# Editing a nanobody against a putative CheW

Our target is a putative CheW from Geobacteraceae: MKDGTKRLLIFNVQERRYALGLQDVAEVMEPPPTFPIPRAPGWFKGVMNFHGSLVSVLDLAKFLKIGSAVRPGKVLVLDRCIASLALMVDRVETIVSDDNVLGEVAGSEPMVAKVLNTADGEVKLLAVEALLAELEETMNREV

Our starting nanobody, the binder, numbered sequentially along its chain: DVQLQASGGGSVQAGGSLRLSCVASQNLYNFLSMGWYRQVPGSQRERVALILGGRTTYAGSVEGRFTISRDNAKNSIYLQMNNLKPEDSAVYYCRAFMFLQYWGQGTQVTVSS

Here is the predicted structure of the unmutated complex.
Amino acid sequence: MKDGTKRLLIFNVQERRYALGLQDVAEVMEPPPTFPIPRAPGWFKGVMNFHGSLVSVLDLAKFLKIGSAVRPGKVLVLDRCIASLALMVDRVETIVSDDNVLGEVAGSEPMVAKVLNTADGEVKLLAVEALLAELEETMNREV
Amino acid sequence: DVQLQASGGGSVQAGGSLRLSCVASQNLYNFLSMGWYRQVPGSQRERVALILGGRTTYAGSVEGRFTISRDNAKNSIYLQMNNLKPEDSAVYYCRAFMFLQYWGQGTQVTVSS
């Protein structure tokens, strides 16, 4: 009923604080070399090799239309059960228990599920399903 | 590079069933989404079924009659089509999305009354 998230990964994109359920993240890593893809949308950085599989790397700032990735950055590889996708973000702050969430309100921004009030300030819970749906719909609109 | 090979089309009478298959040249885990589309001459391609993020969705006109599935070991996706109607007649294309869209060659489905 409540989300099953017990821990949240807190990260930053363009000085904004976001969260993902830690169970949704397979790995946080330094940005690896990516292979550019001609004609791919500008918000795809390329593909990376992750344990023998190809994973698309999304410039999250560009996709959210709030800027561009800051170098050197970090990469959040999503759990494969969710998607073959990695998010390039500016930095990773910390992991917090969802017990530290003092309140929440529905998100009003694109791809933000909720705004969480924590002891260290507000955090925008990323709506991963909405992110994936927007990716698919953007590609579907292009012929 | 990504190649998709679709098969399983044919002619059936209304009320019949067909199963379409699509074999990818790559591991299905590499794709963000996979799906089936159909097209009648003179019309735009219509999305029929989609696998995205482990979830499936269907066009309203086929919901309850069509089922998309995948077999990761065979790098294959399928479309089980039951209770077929003449308006389901079309060329069916499999499609995969990674960072670009990739399309199969299409397989004709013809449903006669």

Every structure and binding effect here comes from computation rather than measurement.

## Trial 1: F31->V and L32->I

We begin in the binder's CDR1, where F31->V with L32->I is predicted to be neutral. Position 31 goes from no stable contact to grazing target S84, while position 32 trades target L85 for L135. One hydrophobic partner replaces another, which may explain the tie. We keep the starting design.

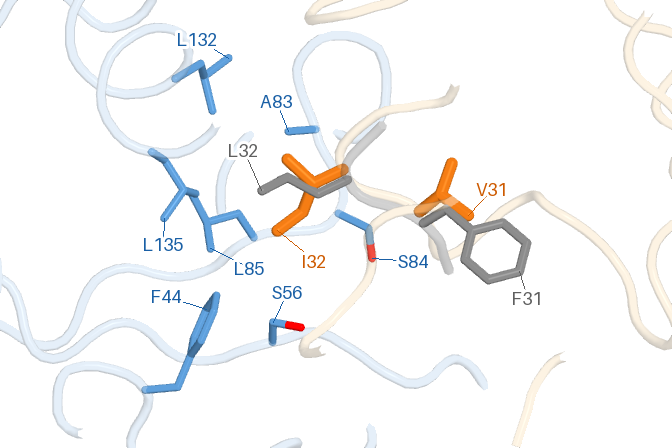
L32->I and F31->V near target S84, L85 and L135, with old side chains gray, new ones orange and target residues blue. Only one of the repeated predictions is pictured each time, with dashes for its possible hydrogen bonds; some don't hold up in repeat predictions, and the text doesn't count them.

## Trial 2: L50->P and F97->L

Pairing L50->P in CDR2 with F97->L in CDR3 is predicted to impair binding. Binder L50 normally rests against target E136, and F97 against F44, L135 and M139. The variant cannot be placed reliably. Proline may distort the backbone, or leucine may underfill the ring's site, and we keep neither.

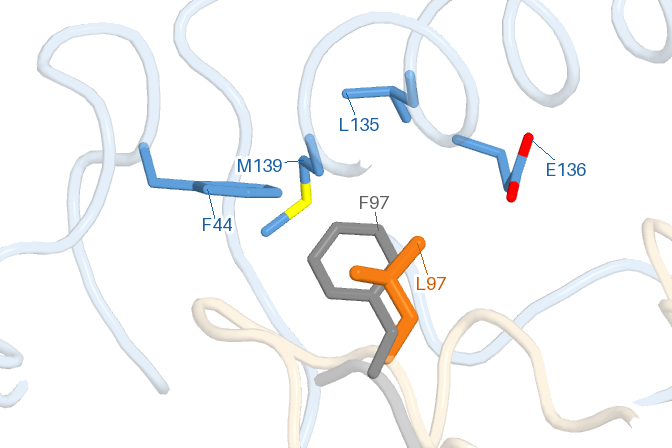
F97->L beside target F44, L135 and M139.

## Trial 3: F31->W and R95->G

With F31->W and R95->G, computed binding goes down sharply, and no trustworthy pose emerges. Binder F31 has no stable contact to lose, but R95, in CDR3, forms a salt bridge with target E136. Losing that charge pair is a plausible cause, though the bulky tryptophan could contribute.

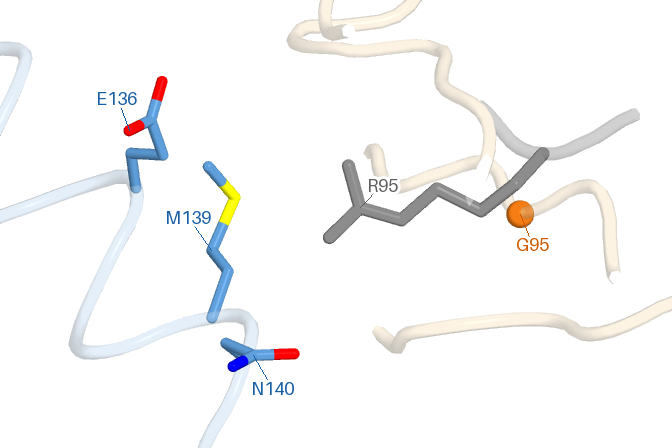
R95->G beside target E136, M139 and N140.

## Trial 4: R55->F and F99->Y

Next come R55->F in CDR2 and F99->Y in CDR3, and predicted binding is reduced. Binder position 55 exchanges its salt bridge with target E129 for packing against E129 and L132. Y99 retains phenylalanine's partners, target I37, F44 and V47, but brings a hydroxyl to that greasy patch. Either could cost something, as could binder F97 slipping off target F44.

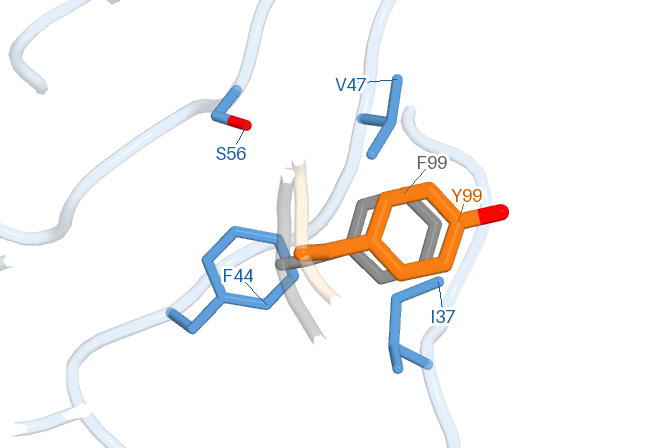
F99->Y among target I37, F44, V47 and S56.

## Trial 5: L32->I and F99->I

Combining L32->I with F99->I is predicted to boost binding greatly. Binder I32 moves from target L85 to F44. I99 keeps target I37, F44 and V47 and also reaches A40, G46 and S56, while the backbone of binder N30 gains a hydrogen bond to target S84.

Why would a smaller residue touch more? A branched side chain may settle where a flat ring cannot. The tie in trial 1, which included L32->I, points toward position 99, but neither edit is tested alone. We carry both into the best design so far.

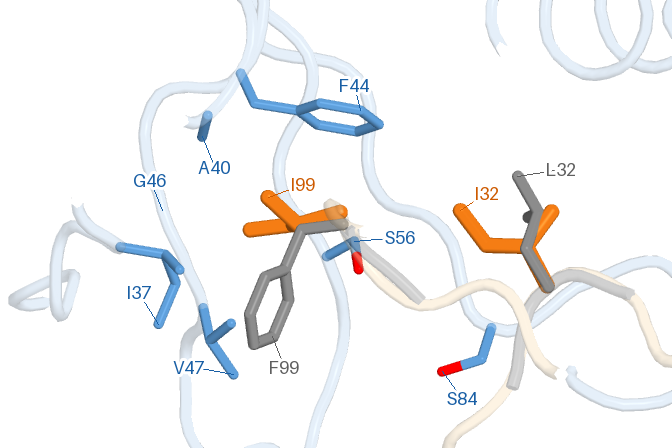
F99->I and L32->I among target I37, A40, F44, V47 and S56.

## Trial 6: I32->V, S33->R, L50->A and L100->F

The set I32->V, S33->R, L50->A and L100->F is predicted to be strongly deleterious, and yields no dependable pose. It shrinks the binder side chains touching target F44 and E136, replaces S33's hydrogen bond to E136 with a long arginine, and enlarges the residue against target I37 and A40. Gaps and crowding are both possible.

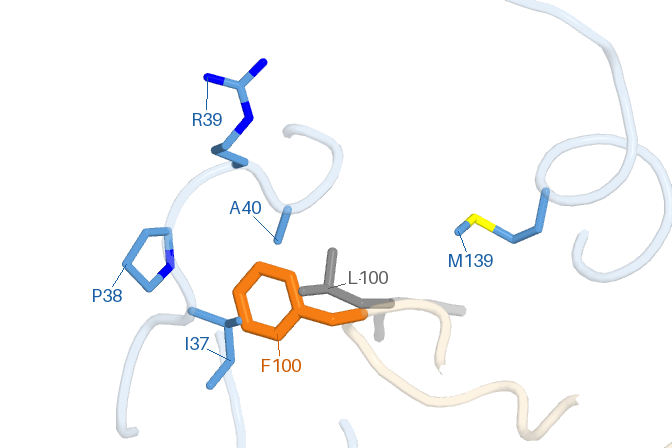
L100->F near target I37 and A40, with the variant laid onto the earlier design's pose.

## Trial 7: I32->A and F97->Q

Under I32->A and F97->Q, predicted binding is greatly reduced. Both original binder residues touch target F44, and F97 also covers L135 and M139. A tiny alanine and a polar glutamine probably cover this hydrophobic surface poorly, although the pose is too uncertain to show it.

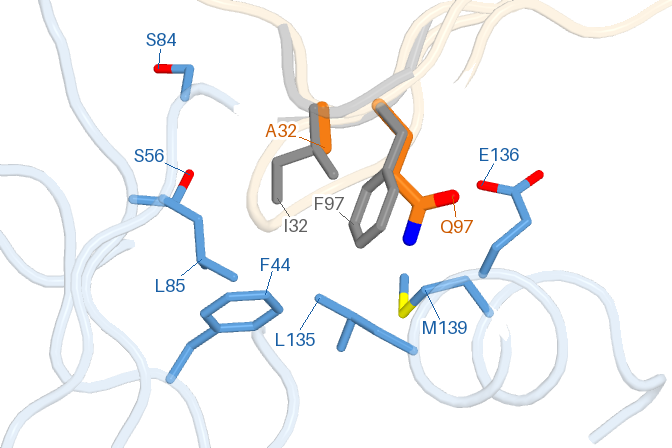
F97->Q and I32->A near target F44, L135 and M139, with the variant laid onto the earlier design's pose.

## Trial 8: Q101->I

Now take Q101->I alone, in CDR3: predicted binding is essentially unchanged. The binder's glutamine lies against target M139 and hydrogen-bonds to its backbone. Isoleucine keeps only the packing, while the backbone of binder I99 gains a bond to target S56. The glutamine's bond therefore seems replaceable, but with no gain, Q101 stays.

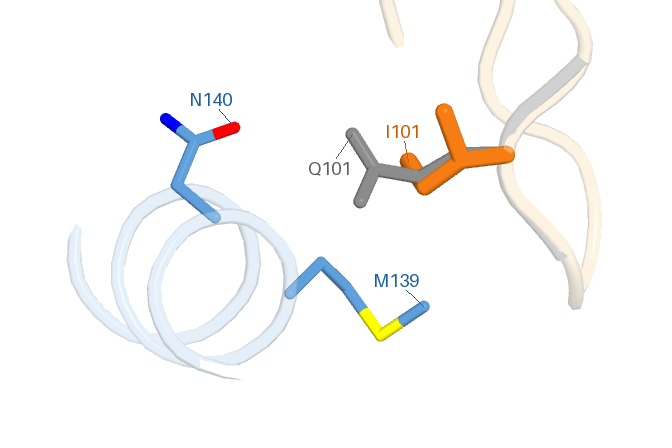
Q101->I beside target M139 and N140.

## Trial 9: G53->S

G53->S, in CDR2, is predicted to improve binding. The binder's glycine only brushes target C81, I82 and L132, whereas serine hydrogen-bonds to the backbone of I82. A small hydroxyl seems well suited to this target loop, apparently outweighing binder L52's lost contact with target E136. This edit stands alone, so it earns the credit and joins the best design so far.

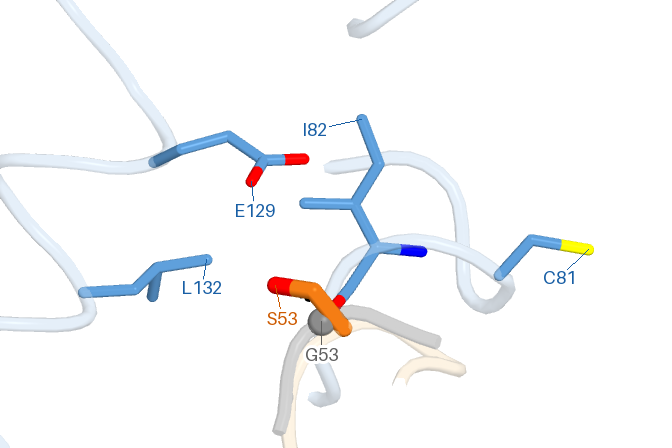
G53->S beside target C81, I82 and L132.

## Trial 10: N30->Y, G54->R, I99->F and Q101->N

Together, N30->Y, G54->R, I99->F and Q101->N are predicted to diminish binding. Binder Y30 lies against target S53, giving up asparagine's hydrogen bonds with target L54 and S84. F99 no longer reaches target A40, G46 or S56. Binder R54 leans on target C81, and N101 preserves the contacts with M139.

Elsewhere, the binder loses I32's contact with target F44 and R55's salt bridge with E129. The losses at positions 30 and 99 are reasonable suspects, and we set the whole group aside.

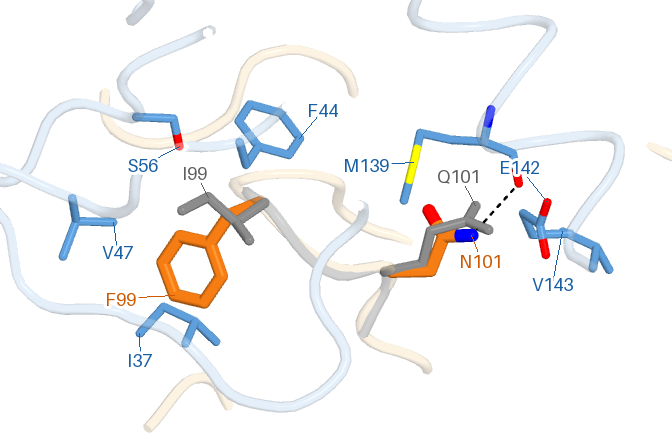
I99->F and Q101->N near target I37, F44, V47 and M139.

## Trial 11: Y29->S, S53->G, G54->S and Q101->I

Computed binding goes down with Y29->S, S53->G, G54->S and Q101->I. Binder S29 keeps a backbone bond to target S84 but lets go of R80, and I101 loses the bond to target M139. Binder S54 gains hydrogen bonds with target C81, while G53 surrenders the one to I82. Given trial 9, removing S53 likely accounts for part of the decline.

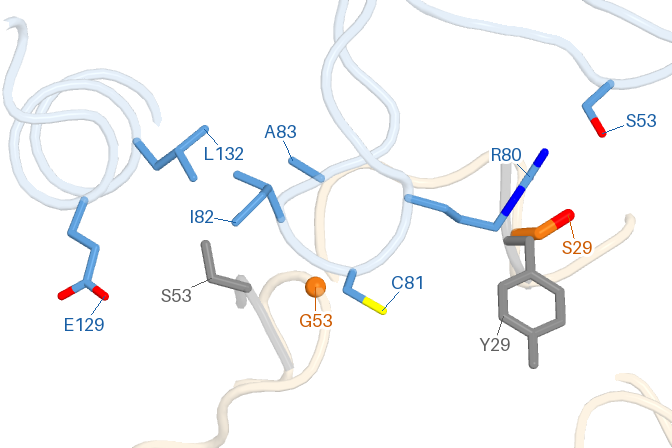
Y29->S and S53->G near target R80, C81 and I82.

## Trial 12: F97->N and Q101->Y

In CDR3, F97->N with Q101->Y is predicted to impair binding severely, leaving no credible pose. Both original binder residues touch target M139. A small polar asparagine seems a poor substitute for the ring against F44, L135 and M139, though we cannot separate its effect from the tyrosine's.

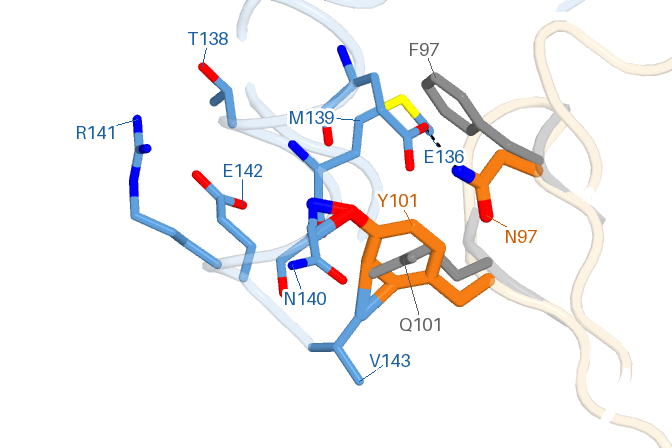
Q101->Y and F97->N near target E136, M139 and N140.

## Trial 13: Y29->R and F31->L

Back in CDR1, Y29->R with F31->L is predicted to be highly deleterious. Binder Y29 lies along target R80 and makes backbone bonds to R80 and S84, while F31 just skims S84. An arginine beside R80 might be repelled, but without a reliable pose that remains a guess.

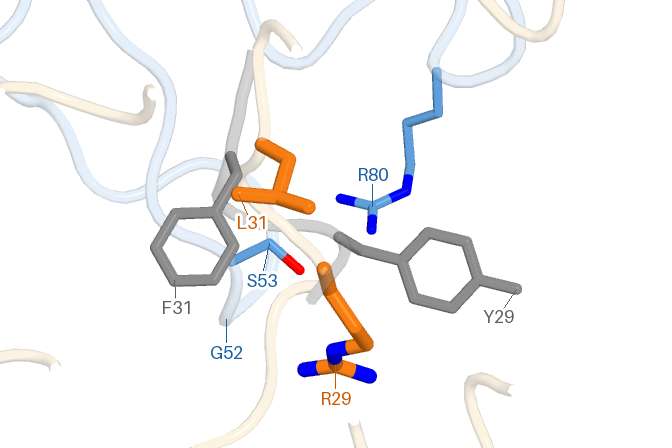
Y29->R and F31->L near target G52, S53 and R80.

## Trial 14: Y29->S, G54->R, R55->K and Q101->N

With Y29->S, G54->R, R55->K and Q101->N, predicted binding is improved. Binder S29 releases target R80 but holds its backbone bond to S84. R54 lies against target C81, which glycine hardly reached. K55 maintains the salt bridge with target E129, and N101 maintains both packing and hydrogen bonding at M139.

The contacts do not clearly explain the gain. All but R55->K have appeared in unfavorable combinations, but here binder N30, S53 and I99 are all intact, so context may matter. We carry the whole set into the best design so far.

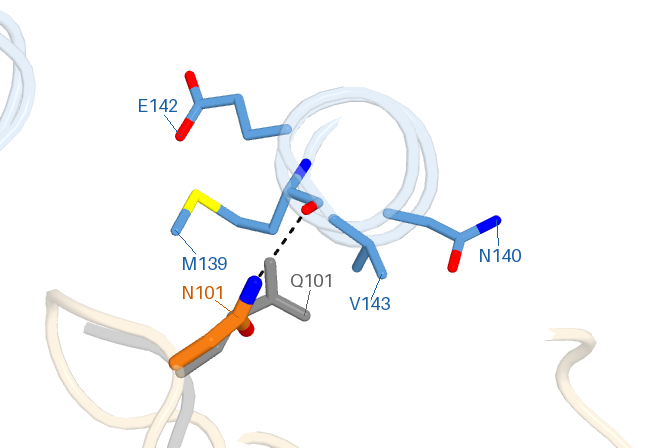
Q101->N beside target M139, N140 and V143.

## Trial 15: Q26->E, S33->V, R54->D and R95->L

Computed binding goes down steeply with Q26->E, S33->V, R54->D and R95->L, and the binder adopts a different pose. Binder S33 and R95 both lose their polar links to target E136. V33 now meets target V47 and L54, and L95 also meets L54. Binder D54 leaves target C81 to graze P38, and E26 loses glutamine's faint touch on target L54. The links to E136 may help set the binder's orientation.

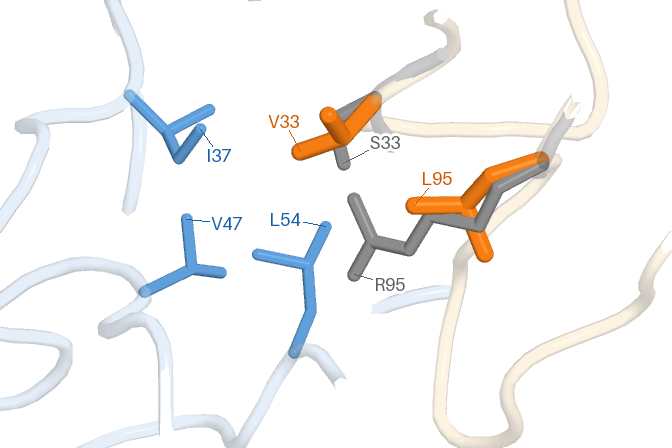
S33->V and R95->L near target I37, V47 and L54, with the old binder laid onto the new pose.

## Trial 16: F97->W

On its own, F97->W is predicted to diminish binding substantially. Tryptophan still touches target F44, L135 and M139, and adds E136. But look at its binder neighbors: I32 loses target F44, Y37 loses its hydrogen bond to N140, and N101 loses its packing against M139. Although binder R95 gains a bond to target N140, the larger ring seems to disrupt the surrounding fit.

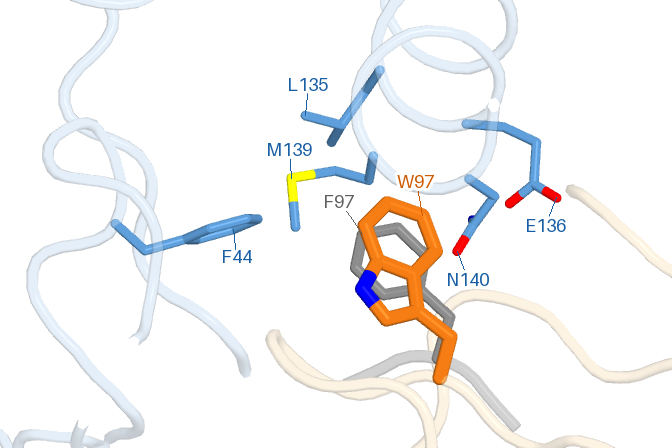
F97->W among target F44, L135, E136 and M139.

## Trial 17: S29->A, S33->L, F97->P and I99->V

Combining S29->A, S33->L, F97->P and I99->V is predicted to be strongly deleterious, with no convincing pose. The binder loses the hydroxyl that bonds to target E136, and both CDR3 side chains facing target F44 shrink. Either could explain the result. Position 29 bonds to target S84 through its backbone, so alanine there is a less obvious cause.

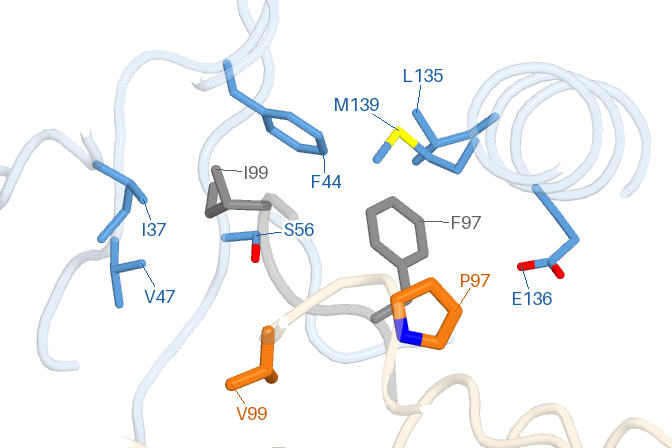
I99->V and F97->P near target F44, V47 and M139, with the variant laid onto the earlier design's pose.

## What this target wants from a binder

The best design overall comes from trial 14 and carries Y29->S, L32->I, G53->S, G54->R, R55->K, F99->I and Q101->N. Its modelled interface is confident, and its predicted binding is greatly improved over the start.

Its sequence is: DVQLQASGGGSVQAGGSLRLSCVASQNLSNFISMGWYRQVPGSQRERVALILSRKTTYAGSVEGRFTISRDNAKNSIYLQMNNLKPEDSAVYYCRAFMILNYWGQGTQVTVSS

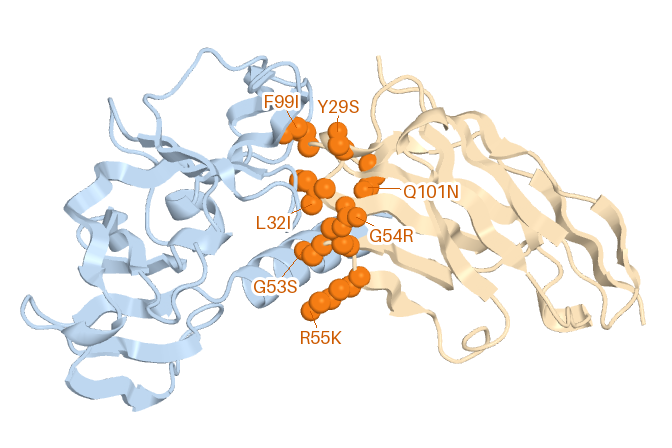
The whole final complex, with the target pale blue, the binder pale orange and side chains that differ from the start as orange spheres.

So what do the predictions favor? First, closely fitted hydrophobic side chains around target F44: isoleucine at binder positions 32 and 99, and phenylalanine at 97, which also covers target L135 and M139. Every variant replacing F97 fares worse, though only tryptophan is tested alone.

Second, they favor polar partners for the target's acidic helix. Binder S33, R95 and framework R47 engage E136, with L50 and L52 alongside, and a positive residue at binder position 55 pairs with E129.

Third, they favor small hydrogen-bonding residues around the edge. Binder S53, bonded to the backbone of target I82, has the clearest support, while binder N30 links to target L54 and S84. Binder position 101 seems more tolerant, with glutamine, isoleucine and asparagine all reaching target M139.

The predictions argue against resizing F97 or making it polar, putting an aromatic ring at 99, and removing the partners of target E136 and E129. Most of those warnings come from combined edits, so they are firmer about the region than about any single residue.